# Nanobody mutations against D-ribose pyranase

The target is bacterial D-ribose pyranase.

Target sequence: MKKTTLLNSEISRIVAECGHKDLLVIADSGLPVPENTKRIDIALSPGIPSFLETLKAVLSELGVEKAYIAKEMIDKNNELYLEVTKLLQDKIIIIDHEKLKEMSKMSKAVIRTGEFTSFANIILQSGVEF

Starting nanobody, numbered sequentially along the chain: DVQLVESGGGLVQAGGSLRLSCAASGFTSDNFLMYWGRQAPGKGREWVSDIDGRTGSTYYASSVKGRFTISRDNAKNTLYLQMNNLKPEDTALYYCVKLFFEGRSVDDVWGQGTQVTVSS

The two are predicted to dock like this:
């Protein structure tokens, strides 16, 4: 039974399939998606859906123990960085963008949003939920 | 098994310096990321600094930038944190974390930490 704002059935299925330490990526419209990684493309038009709305919806169903963002988000998209820190606080780990792209190769799926602003990408590491 | 052991903590006066070491033991097939974090009394954990194992690129929390320098010695499998111009607000348990790939997930190992206490 859905109990939150997450209505997308494919994302809901992936979230339900995440085991402990599995990785899930929420990406802006420009992040390269690795060839062997499931792509869930929800981008409709520039800015729609936004990265932040998508992140909030996913977090309503996914327990997260760690989250990874690029340092470039801090430098080049600081307003988004501040919003992300409100949601994830001490769970955030900063890495460079190239390392984030490398890490995305190990993710269960990449959710591509319509987000138009730079470096709006996060890797969520699933925690234990009961 | 991989183990992390921090050392170099202690009591120091404000303005002083300390150098922390994090020695990694055991064997892994991957050296994805090692970083320093800290936890002050009554507060959550704070990411402090990391260094990219491939490029050597370094990153710092704004609260420590310009005062702390991260480095590594790959031959010794050791991560260092040089802390200069220490302030009372730097008082915390400092710990290192190693991230490595395990199949399609990222796994972690945490050290127990070394206490740094900065007196005013």
């Amino acid at each position: 039974m859905k109990k939150t704002t997450l209505l997308n059935s494919e994302i809901s299925r992936i979230v339900a399939e995440c085991g402990h330490k599995d990785l899930l990526v929420i990406a802006d419209s420009g992040l390269p998606v690795p060839e062997n990684t499931k792509r869930i493309d929800i981008a409709l038009s520039p800015g729609i859906p936004s990265f932040l709305e998508t992140l909030k919806a996913v977090l309503s169903e996914l327990g997260v123990e760690k989250a990874y963002i690029a340092k470039e988000m801090i430098d080049k998209n600081n307003e988004l960085y501040l919003e992300v820190t409100k949601l994830l606080q001490d769970k955030i780990i900063i890495i460079d963008h190239e390392k984030l792209k490398e890490m995305s190769k190990m993710s269960k799926a990449v959710i591509r949003t319509g987000e138009f602003t730079s470096f709006a990408n996060i890797i969520l590491q699933s925690g234990v939920e009961f | 098994d991989v183990q992390l052991v921090e050392s170099g903590g202690g009591l120091v006066q404000a303005g002083g310096s300390l150098r922390l070491s994090c020695a990694a033991s055991g064997f892994t097939s991957d050296n994805f990321l090692m970083y320093w974090g800290r936890q002050a009394p009554g507060k959550g954990r704070e990411w402090v600094s990391d260094i990219d194992g491939r490029t050597g690129s370094t990153y710092y929390a704004s609260s420590v930038k310009g005062r702390f320098t991260i480095s590594r010695d790959n031959a010794k499998n050791t991560l260092y944190l040089q802390m200069n111009n220490l302030k009372p607000e730097d008082t915390a348990l400092y710990y290192c974390v190693k991230l490595f790939f395990e199949g399609r997930s990222v796994d972690d190992v945490w050290g127990q930490g070394t206490q740094v206490t900065v007196s005013s």

All structures and binding effects here come from computation, not experiment.

Trial 1. Phe32→Arg in the nanobody's CDR1 is predicted to impair binding. An aromatic ring gives way to a positive charge, but neither the starting design nor the variant has a reliable pose, so contacts cannot explain the result. The starting design remains the current lead.

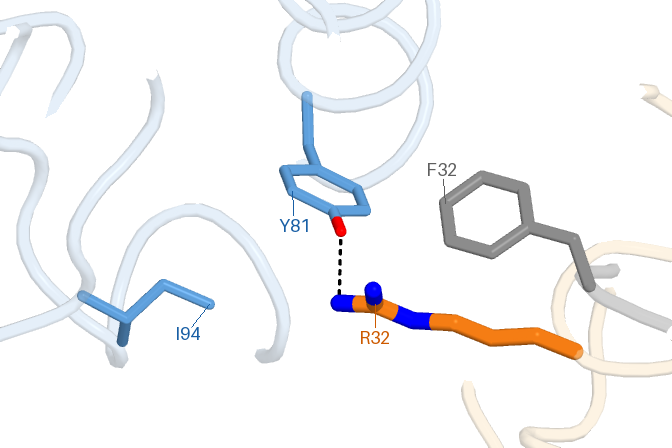
Phe32→Arg with the old binder laid onto the new pose, showing the old side chain in gray, the new one in orange and target Tyr81 and Ile94 in blue. These views use one predicted model apiece and draw its polar contacts as dashes; the text follows the consensus of the predictions, so the two can differ.

Trial 2. With Ser105→Glu and Asp107→Tyr in CDR3, the modelled interaction gets weaker. The pair shifts a negative charge along the loop and adds a ring. Placement on the target is still uncertain, and neither mutation can be singled out.

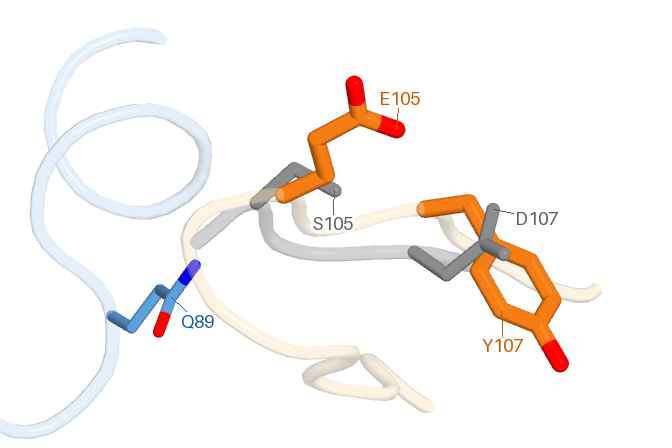
Ser105→Glu and Asp107→Tyr with target Gln89, the old binder overlaid on the new pose.

Trial 3. Asp52→Leu in CDR2 is predicted to diminish binding. It trades a carboxylate for a hydrophobic side chain, with no dependable contacts to show why that matters. Asp52 stays.

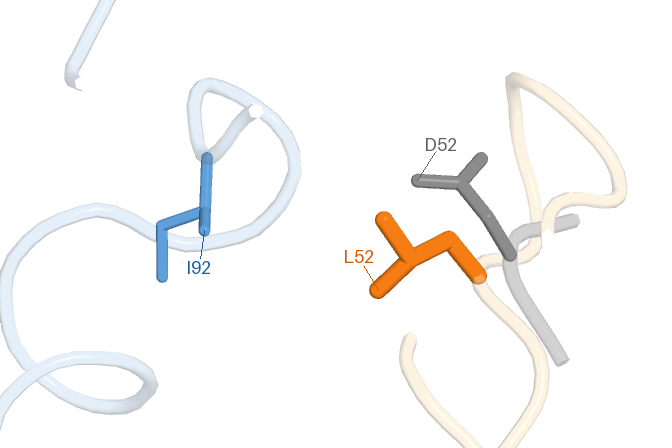
Asp52→Leu with target Ile92, the old binder overlaid on the new pose.

Trial 4. Arg104→Val in CDR3 weakens the modelled interaction. A long, charged side chain becomes short and branched, but the binding geometry is too uncertain to suggest a cause.

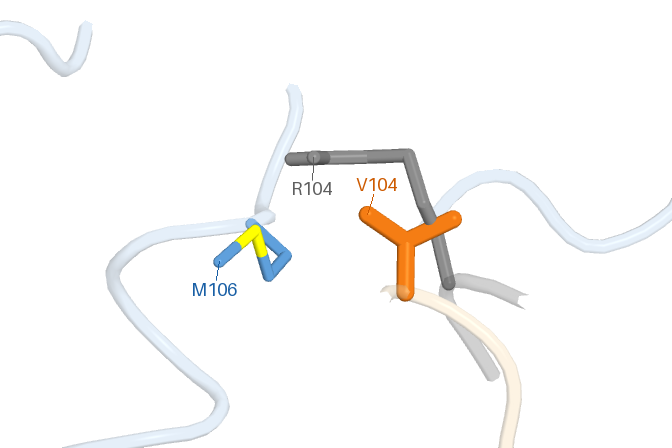
Arg104→Val with target Met106, the old binder overlaid on the new pose.

Trial 5. Phe32→Tyr is predicted to impair binding. It adds only a hydroxyl, so both substitutions at this position make it more polar. That may indicate a preference for a hydrophobic ring, though no trustworthy pose supports the idea here. The starting design is still the current lead.

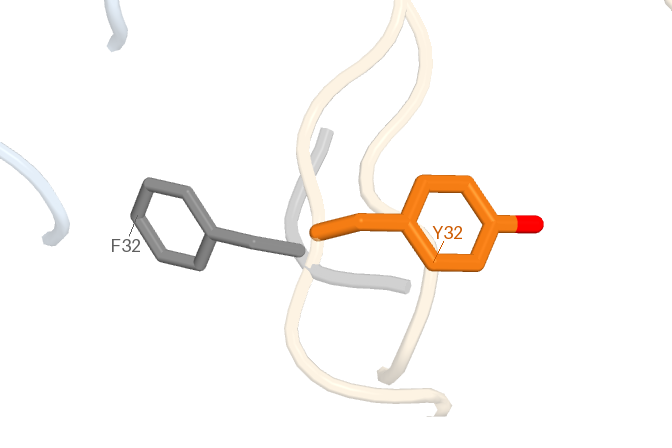
Phe32→Tyr with the old binder overlaid on the new pose and no target residue close enough to draw.

Trial 6. With Ser105→Arg and Val106→Ile in CDR3, the modelled interaction gets stronger. The nanobody now takes a well-defined position. Its Arg105 forms a salt bridge with target Asp22, hydrogen-bonds to the backbone of target His20 and lies against target Lys21. Its Ile106 rests on the target's hydrophobic Leu23, Tyr68 and Met103, and makes a backbone hydrogen bond to target Gln125. Charge pairing and added nonpolar surface could both help, and this trial does not separate them. The double mutant becomes the current lead.

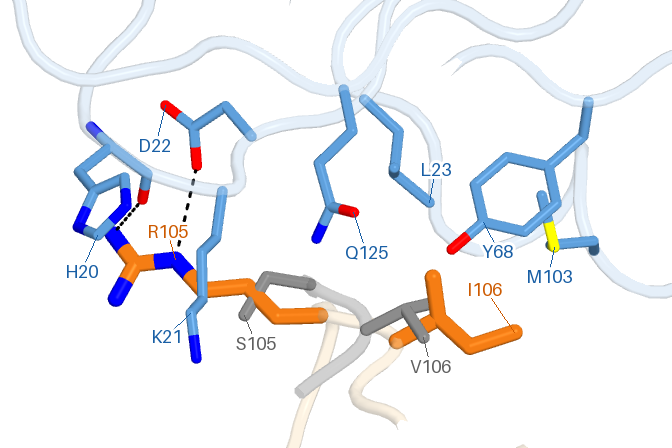
Ser105→Arg and Val106→Ile among target His20, Lys21, Asp22, Leu23, Tyr68, Met103 and Gln125.

Trial 7. Asp52→Thr in CDR2 and Phe101→Tyr in CDR3 together are predicted to diminish binding. In the current lead, Asp52 pairs with target Lys99, although it also sits near the like-charged target Asp96, and Phe101 contacts target Met103 and Met106. The variant cannot be placed reliably. Losing the salt bridge or bringing a hydroxyl to the methionines could be responsible, and neither mutation is kept.

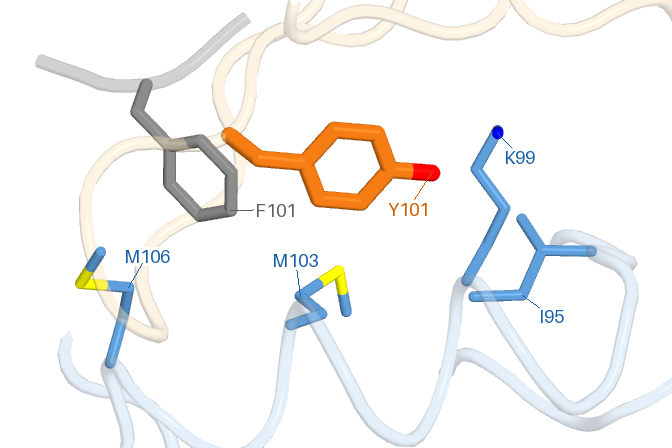
Phe101→Tyr with target Ile95, Lys99, Met103 and Met106, the variant overlaid on the earlier pose.

Trial 8. Tyr35→Trp in CDR1 and Asp107→Trp in CDR3 make the modelled interaction much weaker. Before the change, Tyr35 lies against target Ile93 and Asp107 forms a salt bridge with target Lys21. Afterwards there is no clear pose, perhaps because the charge pair is gone or the larger rings do not fit.

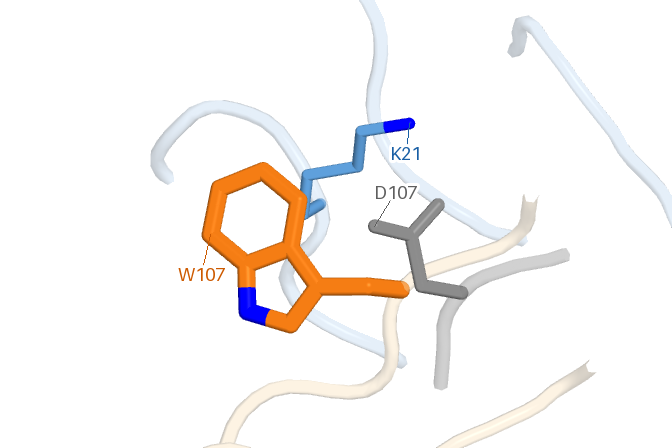
Asp107→Trp with target Lys21.

Trial 9. Leu99→Tyr in CDR3 is predicted to impair binding severely. The nanobody's Leu99 sits against target Tyr68, whereas the variant has no settled placement. A longer, rigid ring may crowd a spot that accommodates leucine.

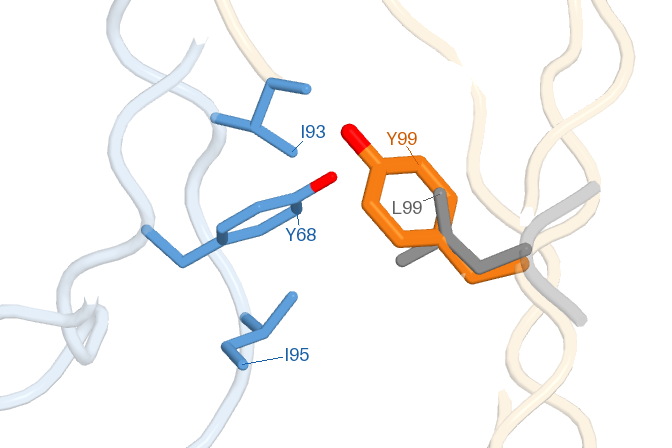
Leu99→Tyr with target Tyr68, Ile93 and Ile95, the variant overlaid on the earlier pose.

Trial 10. After Ile106→Gln, the modelled interaction gets far weaker. Isoleucine covers target Leu23, Tyr68 and Met103, and with glutamine the pose becomes uncertain. A polar amide is probably a poor match for this largely nonpolar patch. The trial 6 design remains the current lead.

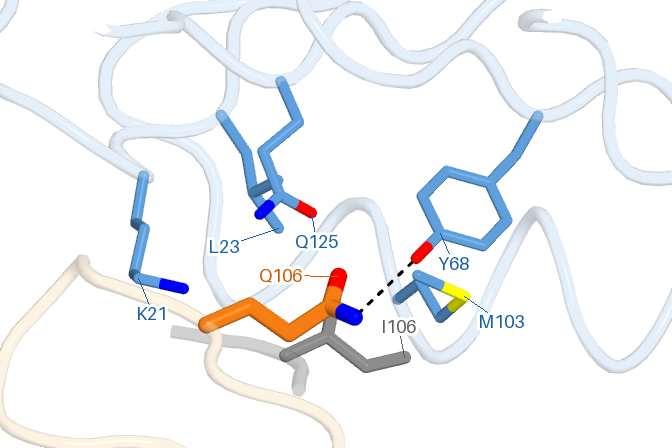
Ile106→Gln with target Lys21, Leu23, Tyr68, Met103 and Gln125.

Trial 11. Ile106→Leu is predicted to improve binding. Leucine retains the contacts with target Leu23 and Tyr68 and the backbone hydrogen bond to Gln125, but not the contact with Met103. Elsewhere, nanobody Phe32 gains a backbone hydrogen bond to target Lys99, while Arg105 loses its bond to target His20. Leucine is just as large but branches farther from the backbone, which may let the loop seat better. Leu106 joins Arg105 in the current lead.

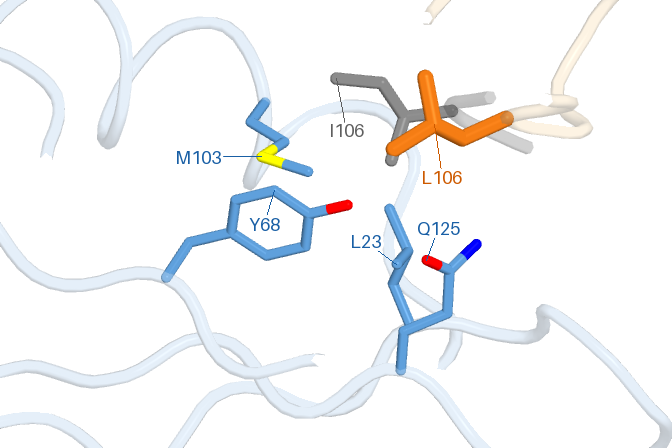
Ile106→Leu with target Leu23, Tyr68, Met103 and Gln125.

Trial 12. Combining Phe32→Tyr with Leu106→Val is predicted to diminish binding sharply. In the current lead, Phe32 lies along the target's helical Lys99, Glu102 and Met103, while Leu106 reaches target Leu23 and Tyr68. The variant has no dependable pose. Valine may be too short, but Tyr32 alone is also unfavorable in trial 5, so the loss cannot be assigned to one mutation. Both are dropped.

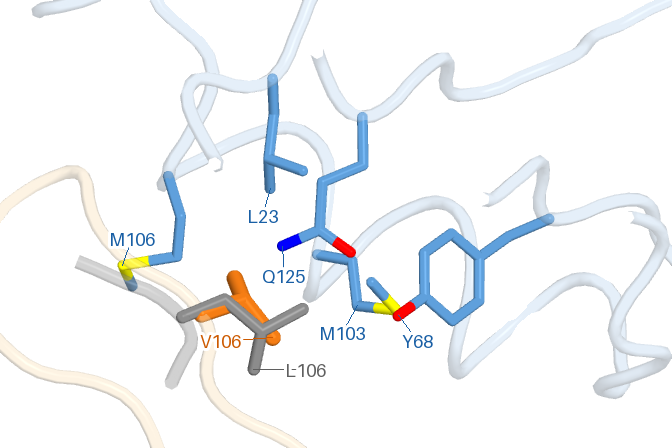
Leu106→Val with target Leu23, Tyr68, Met103, Met106 and Gln125.

Trial 13. Phe101→Val makes the modelled interaction much stronger. Valine touches target Met106, as phenylalanine does, and the differences appear around it. Nanobody Phe32 and Leu106 both gain contact with that methionine, and the salt bridge from Arg105 to target Asp22, seen in trial 6, appears again. Packing is lost between Asp52 and target Lys99, Arg104 and target Met106, and Leu106 and target Tyr68. The smaller side chain plausibly lets its neighbors close around the methionine. Val101 is carried into the current lead.

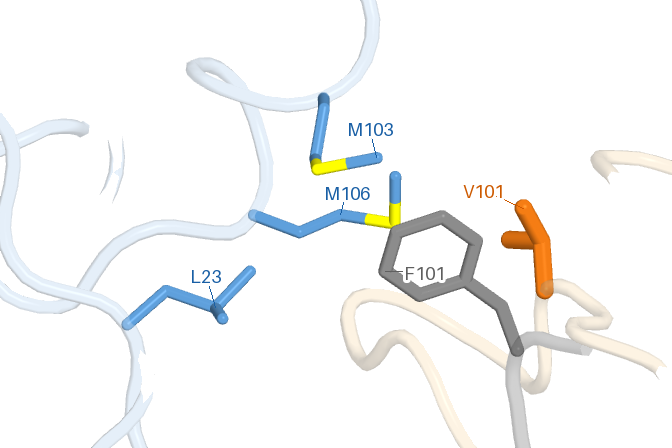
Phe101→Val with target Leu23, Met103 and Met106.

Trial 14. Arg54→Lys in CDR2 and Arg104→Tyr in CDR3 are predicted to impair binding greatly. In the current lead, Arg54 forms a salt bridge with target Glu102 near the like-charged Lys99, and Arg104 only grazes target Asn36 and Met106. The variant's position is unresolved. Lysine keeps the charge and Arg104 makes little contact, so the contacts do not readily explain a loss this large.

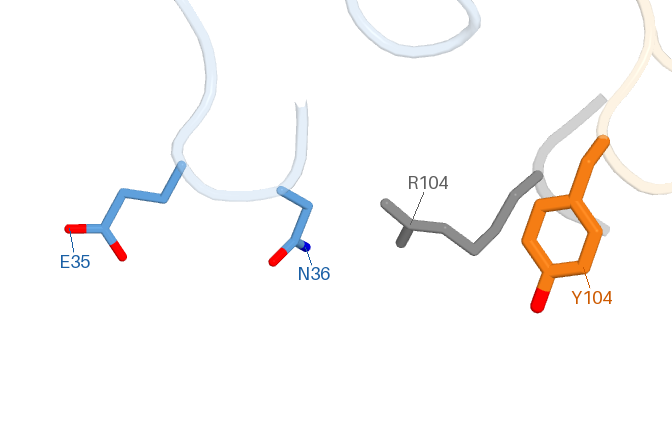
Arg104→Tyr with target Glu35 and Asn36.

Trial 15. With Arg105→Ser, a return to the starting residue, the modelled interaction gets much weaker. Serine cannot form arginine's salt bridge with target Asp22, and the pose is no longer well defined. This isolates one of the trial 6 mutations and suggests that arginine's charge, reach or both matter in the current lead. Arg105 stays.

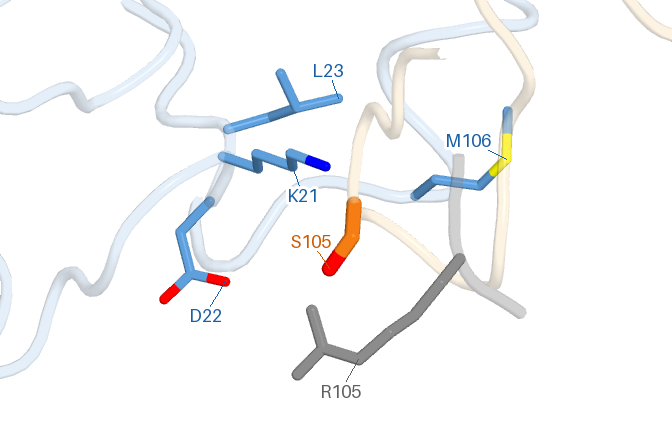
Arg105→Ser with target Lys21, Asp22, Leu23 and Met106, the variant overlaid on the earlier pose.

Trial 16. Leu99→Phe together with Arg104→Tyr is predicted to diminish binding strongly. The pair alters leucine's contact with target Tyr68 and arginine's light touch on target Asn36 and Met106, leaving no reliable pose. A ring at position 99 also fares badly in trial 9, and Tyr104 is part of trial 14, so either could contribute. Neither is retained.

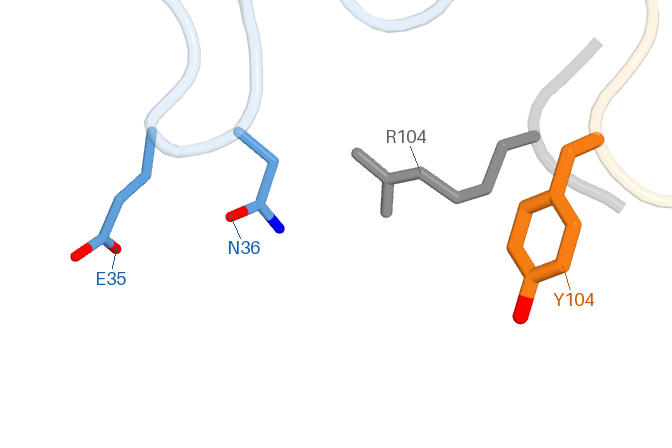
Arg104→Tyr shown alongside target Glu35 and Asn36.

Trial 17. Asp108→Glu in CDR3 leaves predicted binding essentially unchanged. Both acids form salt bridges with target Lys21 and Lys66 and sit near the like-charged Glu65. Glutamate adds packing against target Lys21, while nanobody Arg105 loses its salt bridge with target Asp22. These changes may offset each other, or arginine's value may extend beyond that one bridge. The current lead keeps Asp108.

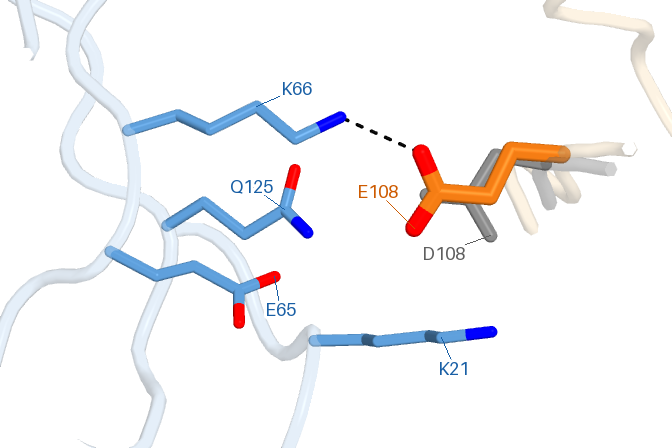
Asp108→Glu with target Lys21, Glu65, Lys66 and Gln125.

The best design overall comes from trial 13 and carries Phe101→Val, Ser105→Arg and Val106→Leu relative to the start. It is predicted to bind far better than the starting nanobody, and its interface is modelled with confidence.

Final sequence: DVQLVESGGGLVQAGGSLRLSCAASGFTSDNFLMYWGRQAPGKGREWVSDIDGRTGSTYYASSVKGRFTISRDNAKNTLYLQMNNLKPEDTALYYCVKLFVEGRRLDDVWGQGTQVTVSS

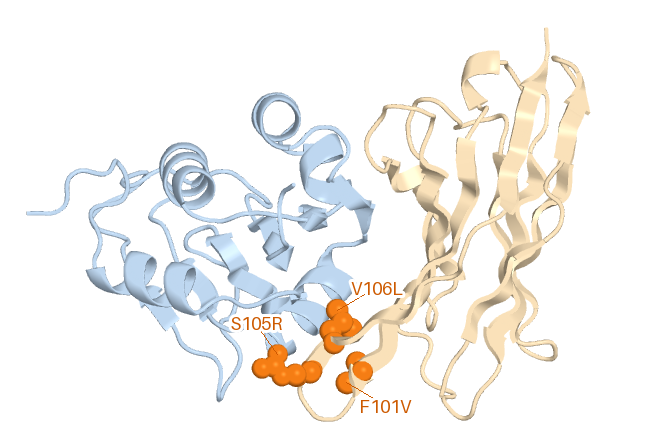
The whole final complex, with the target in pale blue, the nanobody in pale orange and the side chains that differ from the start as orange spheres.

Against this target, the predictions favor a closely fitted hydrophobic center. Nanobody Phe32, Val101 and Leu106 gather around the target's helical Met106, with Phe32 and Leu106 also contacting Met103. Position 101 does much better with a small aliphatic side chain than with phenylalanine, and position 106 favors leucine over isoleucine. Nanobody Leu99 covers target Tyr68, while Leu33, Tyr35, Trp47 and Tyr59 lie along the target strand from Ile93 to Ile95, although none of those four is tested alone.

The predictions also favor complementary charges around that center. The clearest case is arginine at position 105, facing target Asp22. Acids at nanobody positions 107 and 108 meet target Lys21, and position 108 also reaches Lys66 with either aspartate or glutamate. In CDR2, Asp52 and Arg54 pair with target Lys99 and Glu102, respectively.

The single changes the predictions disfavor most are tyrosine at nanobody position 99, serine at 105 and glutamine at 106. More polar residues at 32, removal of the acid at 52 or 107, and replacement of Arg104 also look best avoided, though that evidence comes from paired mutations or designs with uncertain poses.